The starting design was a 65-residue minibinder of three helices, and it had no reliably predicted position on its target, the glycerol uptake operon antiterminator regulatory protein from Eubacteriales.

Target sequence: MKDLLELNPIICAIKSDEHLEDAANSDGDIVFLLNEDILNLKEKIDLLHNHNKKVFVHIDMITGISSSPIAVDYMKKELNLDGIITTKTNIVKRAIELDLKVVQRFFFIDSMSLDNAIESLRRVKPDAIEIMPGVIQKVIKKMNKTYPNIPIICGGLIDRKEEIINGLAAGAMAISTTDINMW

Starting binder: MTLKDQIGERLIKARGKSSEEFQKVRDELLELAQQLSPADRKEILRYIDRFGRYFEFLDEAEANR

In silico complex, binder last:
Amino acid sequence: MKDLLELNPIICAIKSDEHLEDAANSDGDIVFLLNEDILNLKEKIDLLHNHNKKVFVHIDMITGISSSPIAVDYMKKELNLDGIITTKTNIVKRAIELDLKVVQRFFFIDSMSLDNAIESLRRVKPDAIEIMPGVIQKVIKKMNKTYPNIPIICGGLIDRKEEIINGLAAGAMAISTTDINMW
Amino acid sequence: MTLKDQIGERLIKARGKSSEEFQKVRDELLELAQQLSPADRKEILRYIDRFGRYFEFLDEAEANR
Repeated sequence: MKDLLELNPIICAIKSDEHLEDAANSDGDIVFLLNEDILNLKEKIDLLHNHNKKVFVHIDMITGISSSPIAVDYMKKELNLDGIITTKTNIVKRAIELDLKVVQRFFFIDSMSLDNAIESLRRVKPDAIEIMPGVIQKVIKKMNKTYPNIPIICGGLIDRKEEIINGLAAGAMAISTTDINMW
Repeated sequence: MTLKDQIGERLIKARGKSSEEFQKVRDELLELAQQLSPADRKEILRYIDRFGRYFEFLDEAEANR
């Protein structure tokens, strides 16, 4: 996971079909699918694989599939995806058991959410974490100090080049953005 | 460790450098990449261009201050 992220400082994140072709034709190797349904998901993964992309799917946000450990088994067996994104520690644990790459997403609104994330990572370590929302330099630095072996991705409302630079300089390994001008 | 892997590692280490320092590393790595197979060279050239775009963002951010 680390090697993939080190070579891909900008990740194409997609919330709708509007920019699917733009992501498929982009320079980067990694695509995050953030808002999917079970009917079209396999076709989108296949399209992106035909463009040599690594595809990560936000399992918590799939219409038609409950966010439970058994859904991880299904997705690994049937969808040939490269990994998953989840907020849920039980989903992270199942992905690790199945040798499926997993990014755990954390939302930071106060010191309690930071303490909770640190405690969660003590118990179960995903292949990477995504810090939400945006570039929170204090959180990036704290996580790098506490868990130096867990790669950090910044995501959410990142639409300026200065934000990308600041996140990477603070120690994020990659930046996830839906803004095609950053792709 | 292969030559391709050595070039990749040098690119990763260059992420924290200035645009001027990156340009020197880039020139060296372009020379080394000519020793790779055509497929590996194409892949490495793509990575070099990708990291070059990071430094374009840096230069633009500094110019807009």

The structures, and each verdict on whether a change helped, hurt or preserved binding, came from computation rather than measurement. Every step was made on the parent sequence, meaning the best design up to that point.

## Step 1: Tyr54→Met

Tyr54→Met, in the binder's third helix, was predicted to be tolerated, with about the same result as the parent sequence, which was kept. A flexible thioether replaced a rigid phenol, but neither version settled convincingly on the target, so there were no contacts to compare.

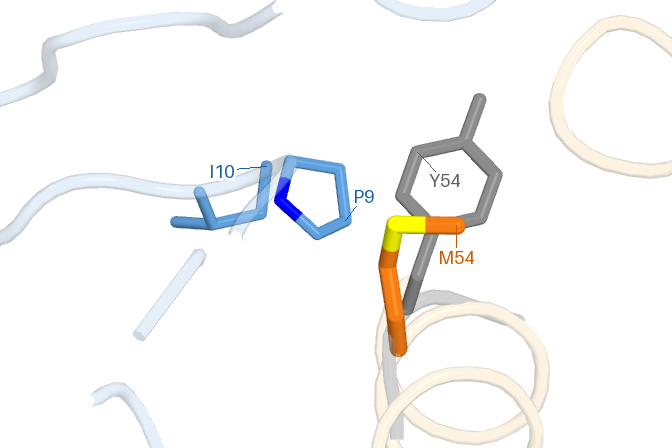
Tyr54→Met with target Pro9 and Ile10, the old binder laid onto the new pose, showing the old side chain in gray, the new in orange and target residues in blue. Dashes in these pictures mark polar contacts in a single prediction; some don't hold up in repeat predictions, and the text doesn't count them.

## Step 2: Phe55→His

Next door, Phe55→His was also predicted to be tolerated, and the parent sequence stayed. Histidine offered a smaller, more polar ring, and the binder's placement remained uncertain.

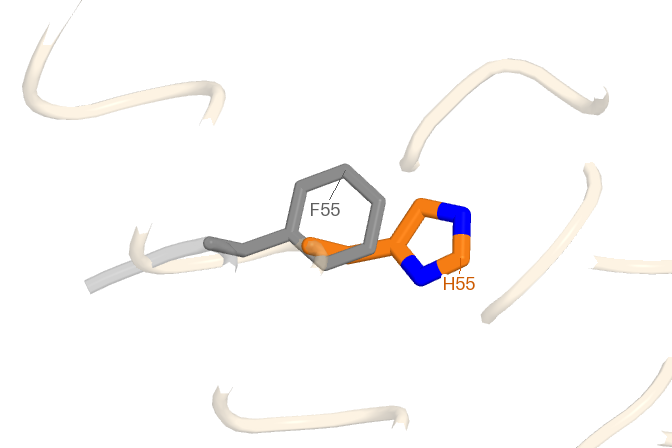
Phe55→His, with no target residue close enough to be drawn.

## Step 3: Arg53→Glu

The calculation disfavored Arg53→Glu. Reversing a charge on the third helix may have made it less compatible with acidic parts of the target, though neither version gave a trustworthy complex in which to check this.

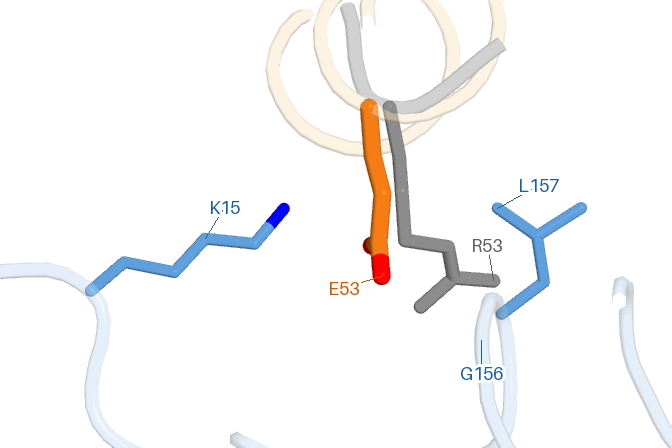
Arg53→Glu with target Lys15, Gly156 and Leu157, the old binder laid onto the new pose.

## Step 4: Tyr47→Asn

Tyr47→Asn was predicted to weaken binding. The third helix traded a broad aromatic surface for a short amide. Losing that surface could have mattered, but no dependable contacts were available before or after.

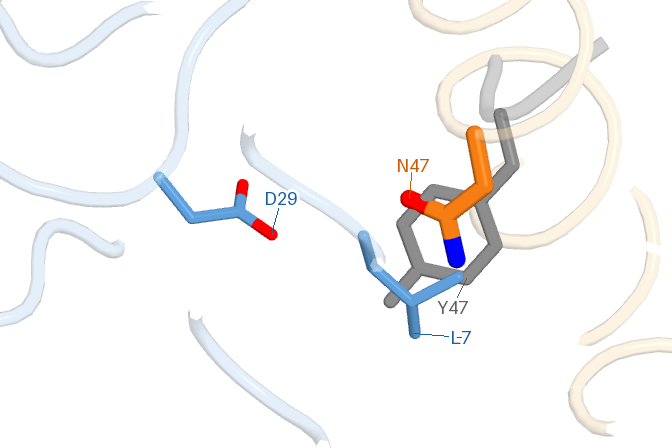
Tyr47→Asn with target Leu7 and Asp29.

## Step 5: Ile12→Asn

In the first helix, Ile12→Asn was inferior by the score. Asparagine is polar and shaped differently from isoleucine, so it may have packed less well. With the binding mode unresolved, that remained a guess.

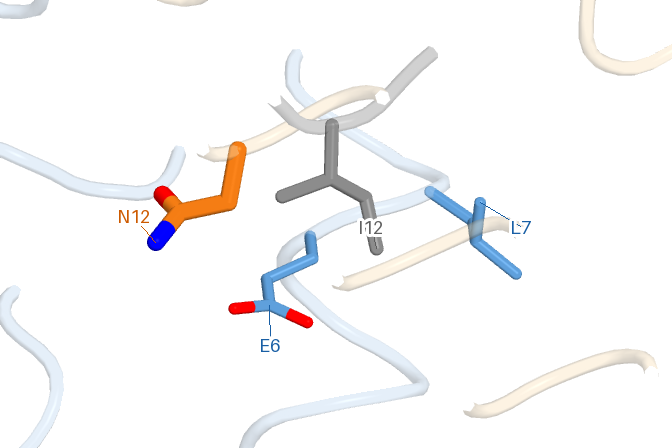
Ile12→Asn with target Glu6 and Leu7.

## Step 6: Phe57→Glu

Phe57→Glu was predicted to be damaging. It put a negative charge in place of a nonpolar ring on the third helix. Neither version docked reliably, so contacts could not explain the result.

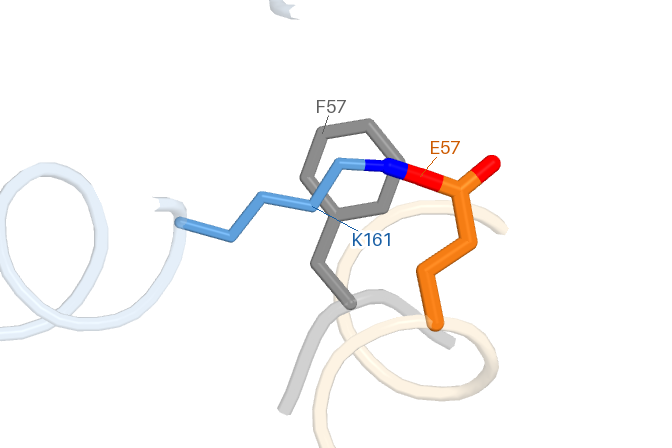
Phe57→Glu with target Lys161, the old binder laid onto the new pose.

## Step 7: Phe51→Glu

Phe51→Glu, earlier in the same helix, was disfavored by the calculation. The binder still lacked a defined site. One plausible cost was the loss of a large hydrophobic side chain, whose packing a carboxylate could hardly replace.

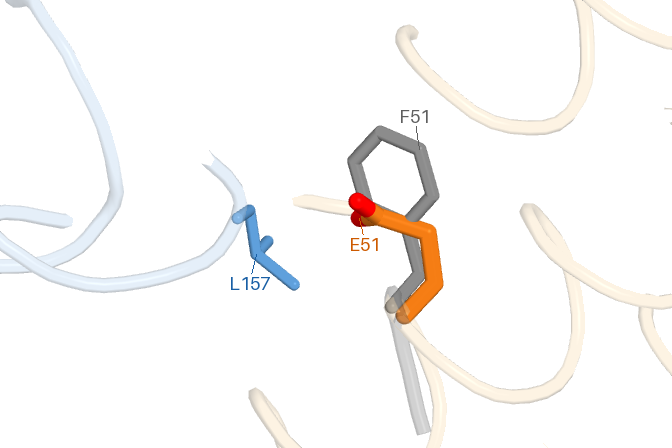
Phe51→Glu with target Leu157, the old binder laid onto the new pose.

## Step 8: Arg50→Pro

Weaker binding was predicted for Arg50→Pro. No reliable contacts showed why, but proline lacks the backbone NH needed for helical hydrogen bonding and may have distorted the third helix.

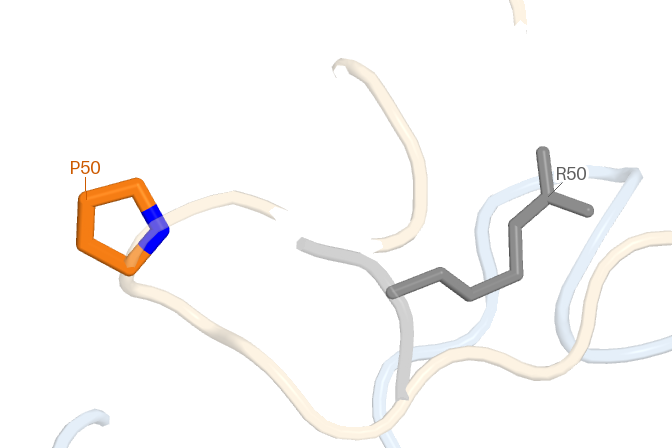
Arg50→Pro, the old binder laid onto the new pose, with no target residue near enough to draw.

## Step 9: Tyr47→Asp

By the score, Tyr47→Asp was inferior to the parent sequence. Placement stayed uncertain, but both a neutral and a charged short side chain had now fared worse here, suggesting that the tyrosine's bulk or better fit to a helix was useful.

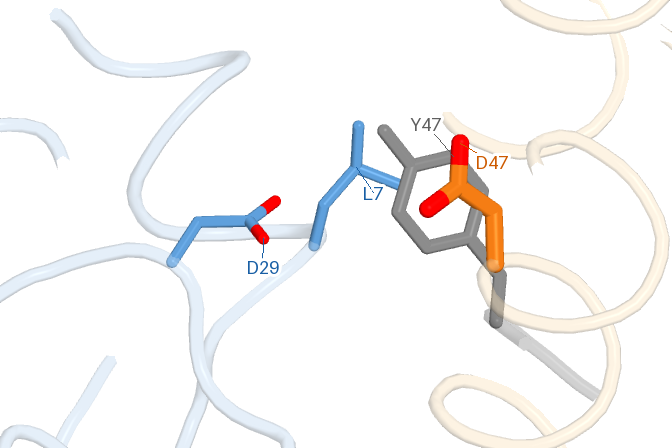
Tyr47→Asp with target Leu7 and Asp29.

## Step 10: Phe51→Leu

Phe51→Leu was predicted to be damaging, again without a credible docking arrangement. Taken with the glutamate result, this suggested that hydrophobicity alone was insufficient and that the ring's size or shape mattered.

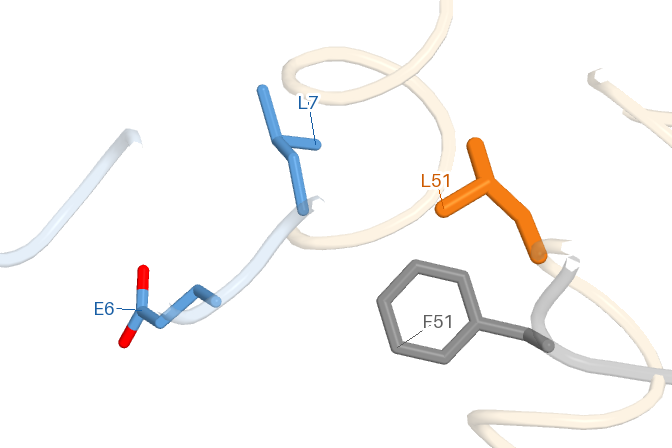
Phe51→Leu with target Glu6 and Leu7.

## Step 11: Ile12→Leu

The calculation disfavored Ile12→Leu. Leucine kept the size and hydrophobicity but, like asparagine, branched farther from the backbone. Isoleucine's shape may therefore have been important, although no firm contacts confirmed it.

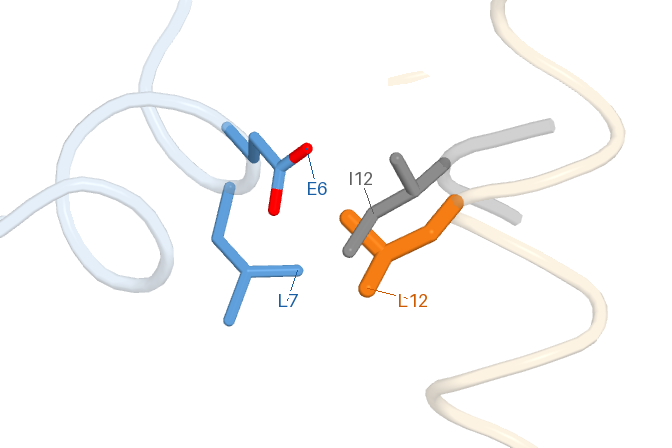
Ile12→Leu with target Glu6 and Leu7.

## Step 12: Arg53→Val

Arg53→Val was predicted to weaken binding, and the complex remained ill defined. Valine and glutamate both removed a long, positively charged side chain, which may have been their shared problem. The starting design was still the parent sequence.

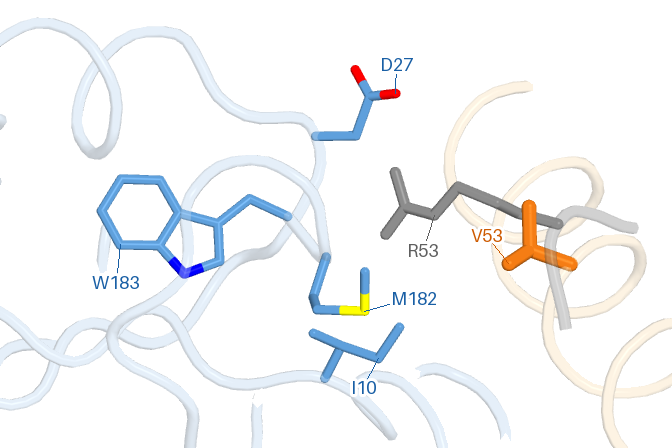
Arg53→Val with target Ile10, Asp27, Met182 and Trp183.

## Step 13: Phe57→Asn

Phe57→Asn was predicted to be advantageous and entered the parent sequence. The previously unplaced binder now took a defined position, with its Asn57 hydrogen bonding to the backbone of target Trp183. An amide can donate a hydrogen bond, which neither a phenyl ring nor a charged carboxylate can do. That may explain why asparagine helped where glutamate had not.

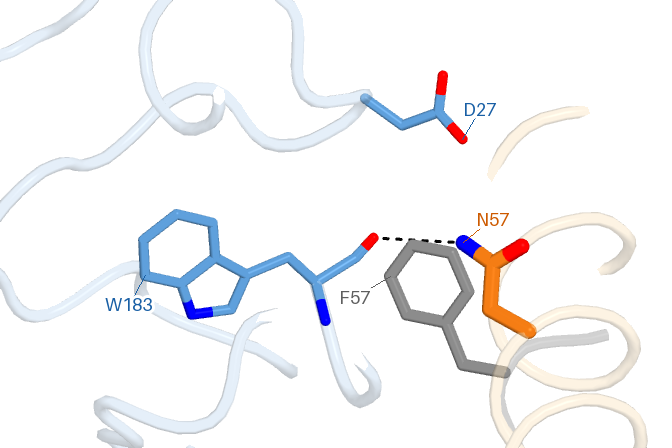
Phe57→Asn with target Asp27 and Trp183, the old binder laid onto the new pose.

## Step 14: Arg50→Lys

Arg50→Lys was predicted to strengthen binding greatly and was carried forward with Asn57. From the third helix, arginine and lysine made the same contacts with the target: hydrogen bonds to Asn8 and the Leu7 backbone, and a salt bridge with Asp29.

The contacts thus did not explain the large gain. Lysine, unlike proline, preserved both the charge and the helical backbone, and perhaps its compact ammonium group fitted among these partners more easily than arginine's broad guanidinium.

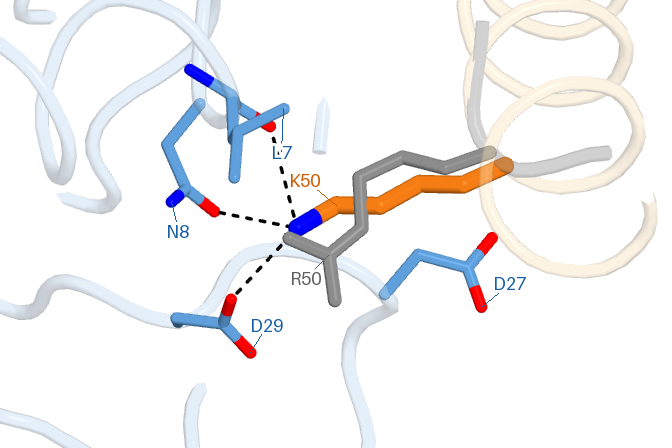
Arg50→Lys with target Leu7, Asn8, Asp27 and Asp29.

## Step 15: Glu62→Leu

Glu62→Leu was predicted to be severely damaging and was dropped. Near the end of the binder's third helix, Glu62 had formed a salt bridge with target Arg160, while lying against target Lys161 and hydrogen bonding to its backbone. A leucine side chain could supply neither polar interaction, and the variant no longer had a reliable position on the target.

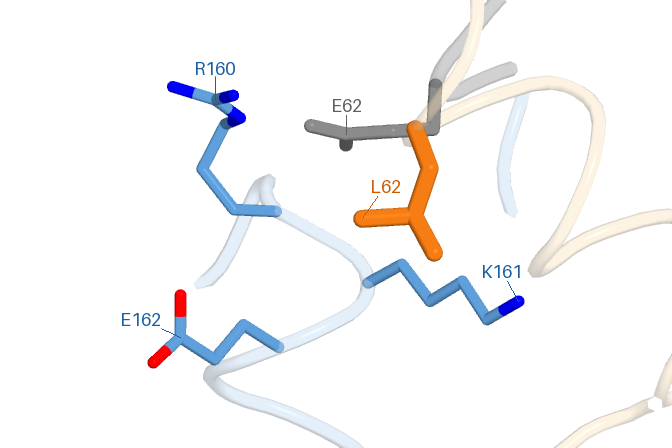
Glu62→Leu with target Arg160, Lys161 and Glu162, the variant laid onto the earlier design's pose.

## Step 16: Glu62→Ile

Glu62→Ile was far inferior by the score, so glutamate stayed. The defined binding mode again disappeared. Two differently shaped hydrocarbons giving the same result suggested that the main loss was the carboxylate, which had engaged target Arg160 and Lys161.

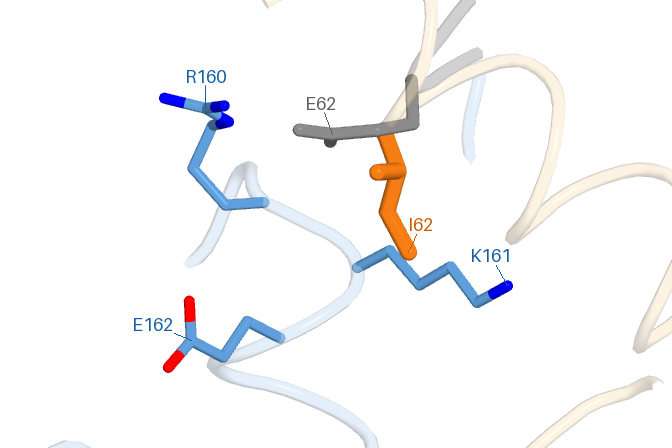
Glu62→Ile with target Arg160, Lys161 and Glu162, the variant laid onto the earlier design's pose.

## Step 17: Glu43→Thr

The calculation favored Glu43→Thr, which joined the parent sequence. Neither residue at this third-helix position touched the target consistently, so direct contacts did not account for the gain. Removing a negative charge might have eased the approach to acidic target residues or altered interactions within the binder.

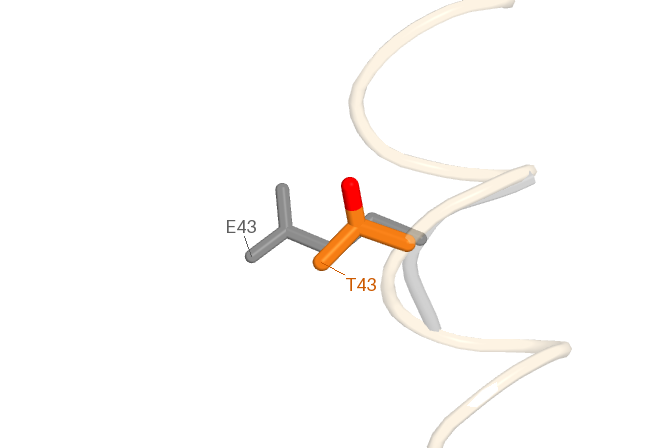
Glu43→Thr, with no target residue close enough to be shown.

## Step 18: Tyr54→Met

Tyr54→Met, now made alongside Thr43, Lys50 and Asn57, was predicted to strengthen binding and was kept. Tyrosine had rested against target Pro9 and Ile10. Methionine retained both and also reached Leu168, plausibly because its flexible chain followed this hydrophobic surface more closely.

Contacts shifted elsewhere too. Binder Arg15 gained a hydrogen bond to the target Glu6 backbone and exchanged packing against Met173 for packing against Leu168, while binder Arg46 gained a salt bridge with target Asp29. Binder Lys50 lost its hydrogen bond to the target Leu7 backbone, and binder Ala61 lost contact with target Met182. The same change had made little difference in step 1, so its benefit probably depended on the binder already being seated.

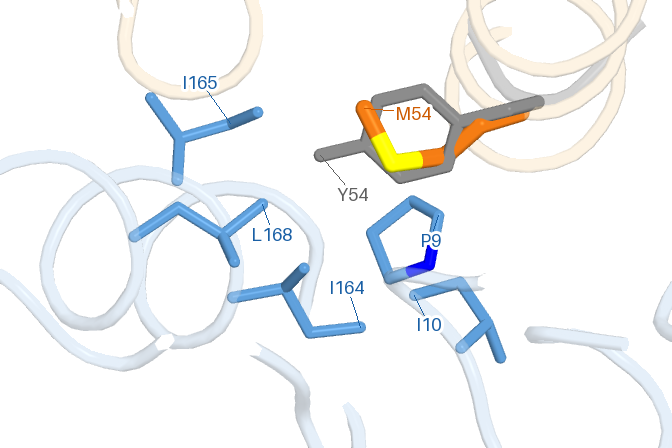
Tyr54→Met with target Pro9, Ile10, Ile164, Ile165 and Leu168.

## The best design and what the target favored

The best design combined Glu43→Thr, Arg50→Lys, Tyr54→Met and Phe57→Asn. It was far superior to the start by the score, and its interface was predicted with confidence.

Final binder: MTLKDQIGERLIKARGKSSEEFQKVRDELLELAQQLSPADRKTILRYIDKFGRMFENLDEAEANR

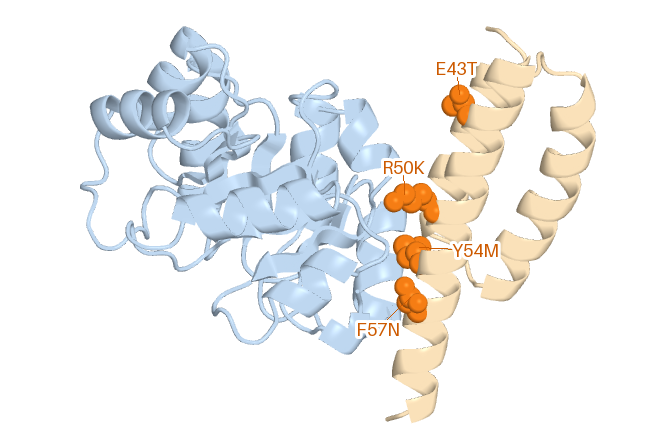
The whole final complex, with the target pale blue, the binder pale orange and the side chains that differ from the start as orange spheres.

The third helix carried most of the modelled interface. Binder Tyr47 and Phe51 lay against target Leu7, with Phe51 also covering Glu6 and Pro9. Beyond Met54, binder Phe55 met target Ile165, and binder Leu58 met target Lys161, Ile164 and Met182. From the first helix, Ile12 touched target Glu6, and Arg15 hydrogen bonded to the target backbone at Glu6 and Met173.

Complementary charges flanked this hydrophobic center. On one side, binder Arg46 and Lys50 paired with target Asp29, and binder Arg53 with target Asp27. On the other, binder Asp59 and Glu62 paired with target Lys161 and Arg160, respectively. This picture was consistent with the early losses at binder positions 12, 47, 51 and 53, although those changes were judged before the binder had a defined position. Binder positions 15, 46, 58 and 59 were never varied.

For a binder to this surface, the predictions favored aromatic rings at 47 and 51, isoleucine at 12 and flexible methionine at 54. Among the polar positions, they favored lysine at 50, arginine at 53, a small neutral amide at 57 and a carboxylate at 62, with threonine over glutamate at the non-contacting position 43. They argued against proline at 50, against acidic residues at 47, 51, 53 or 57, and most strongly against replacing Glu62 with a hydrophobic side chain.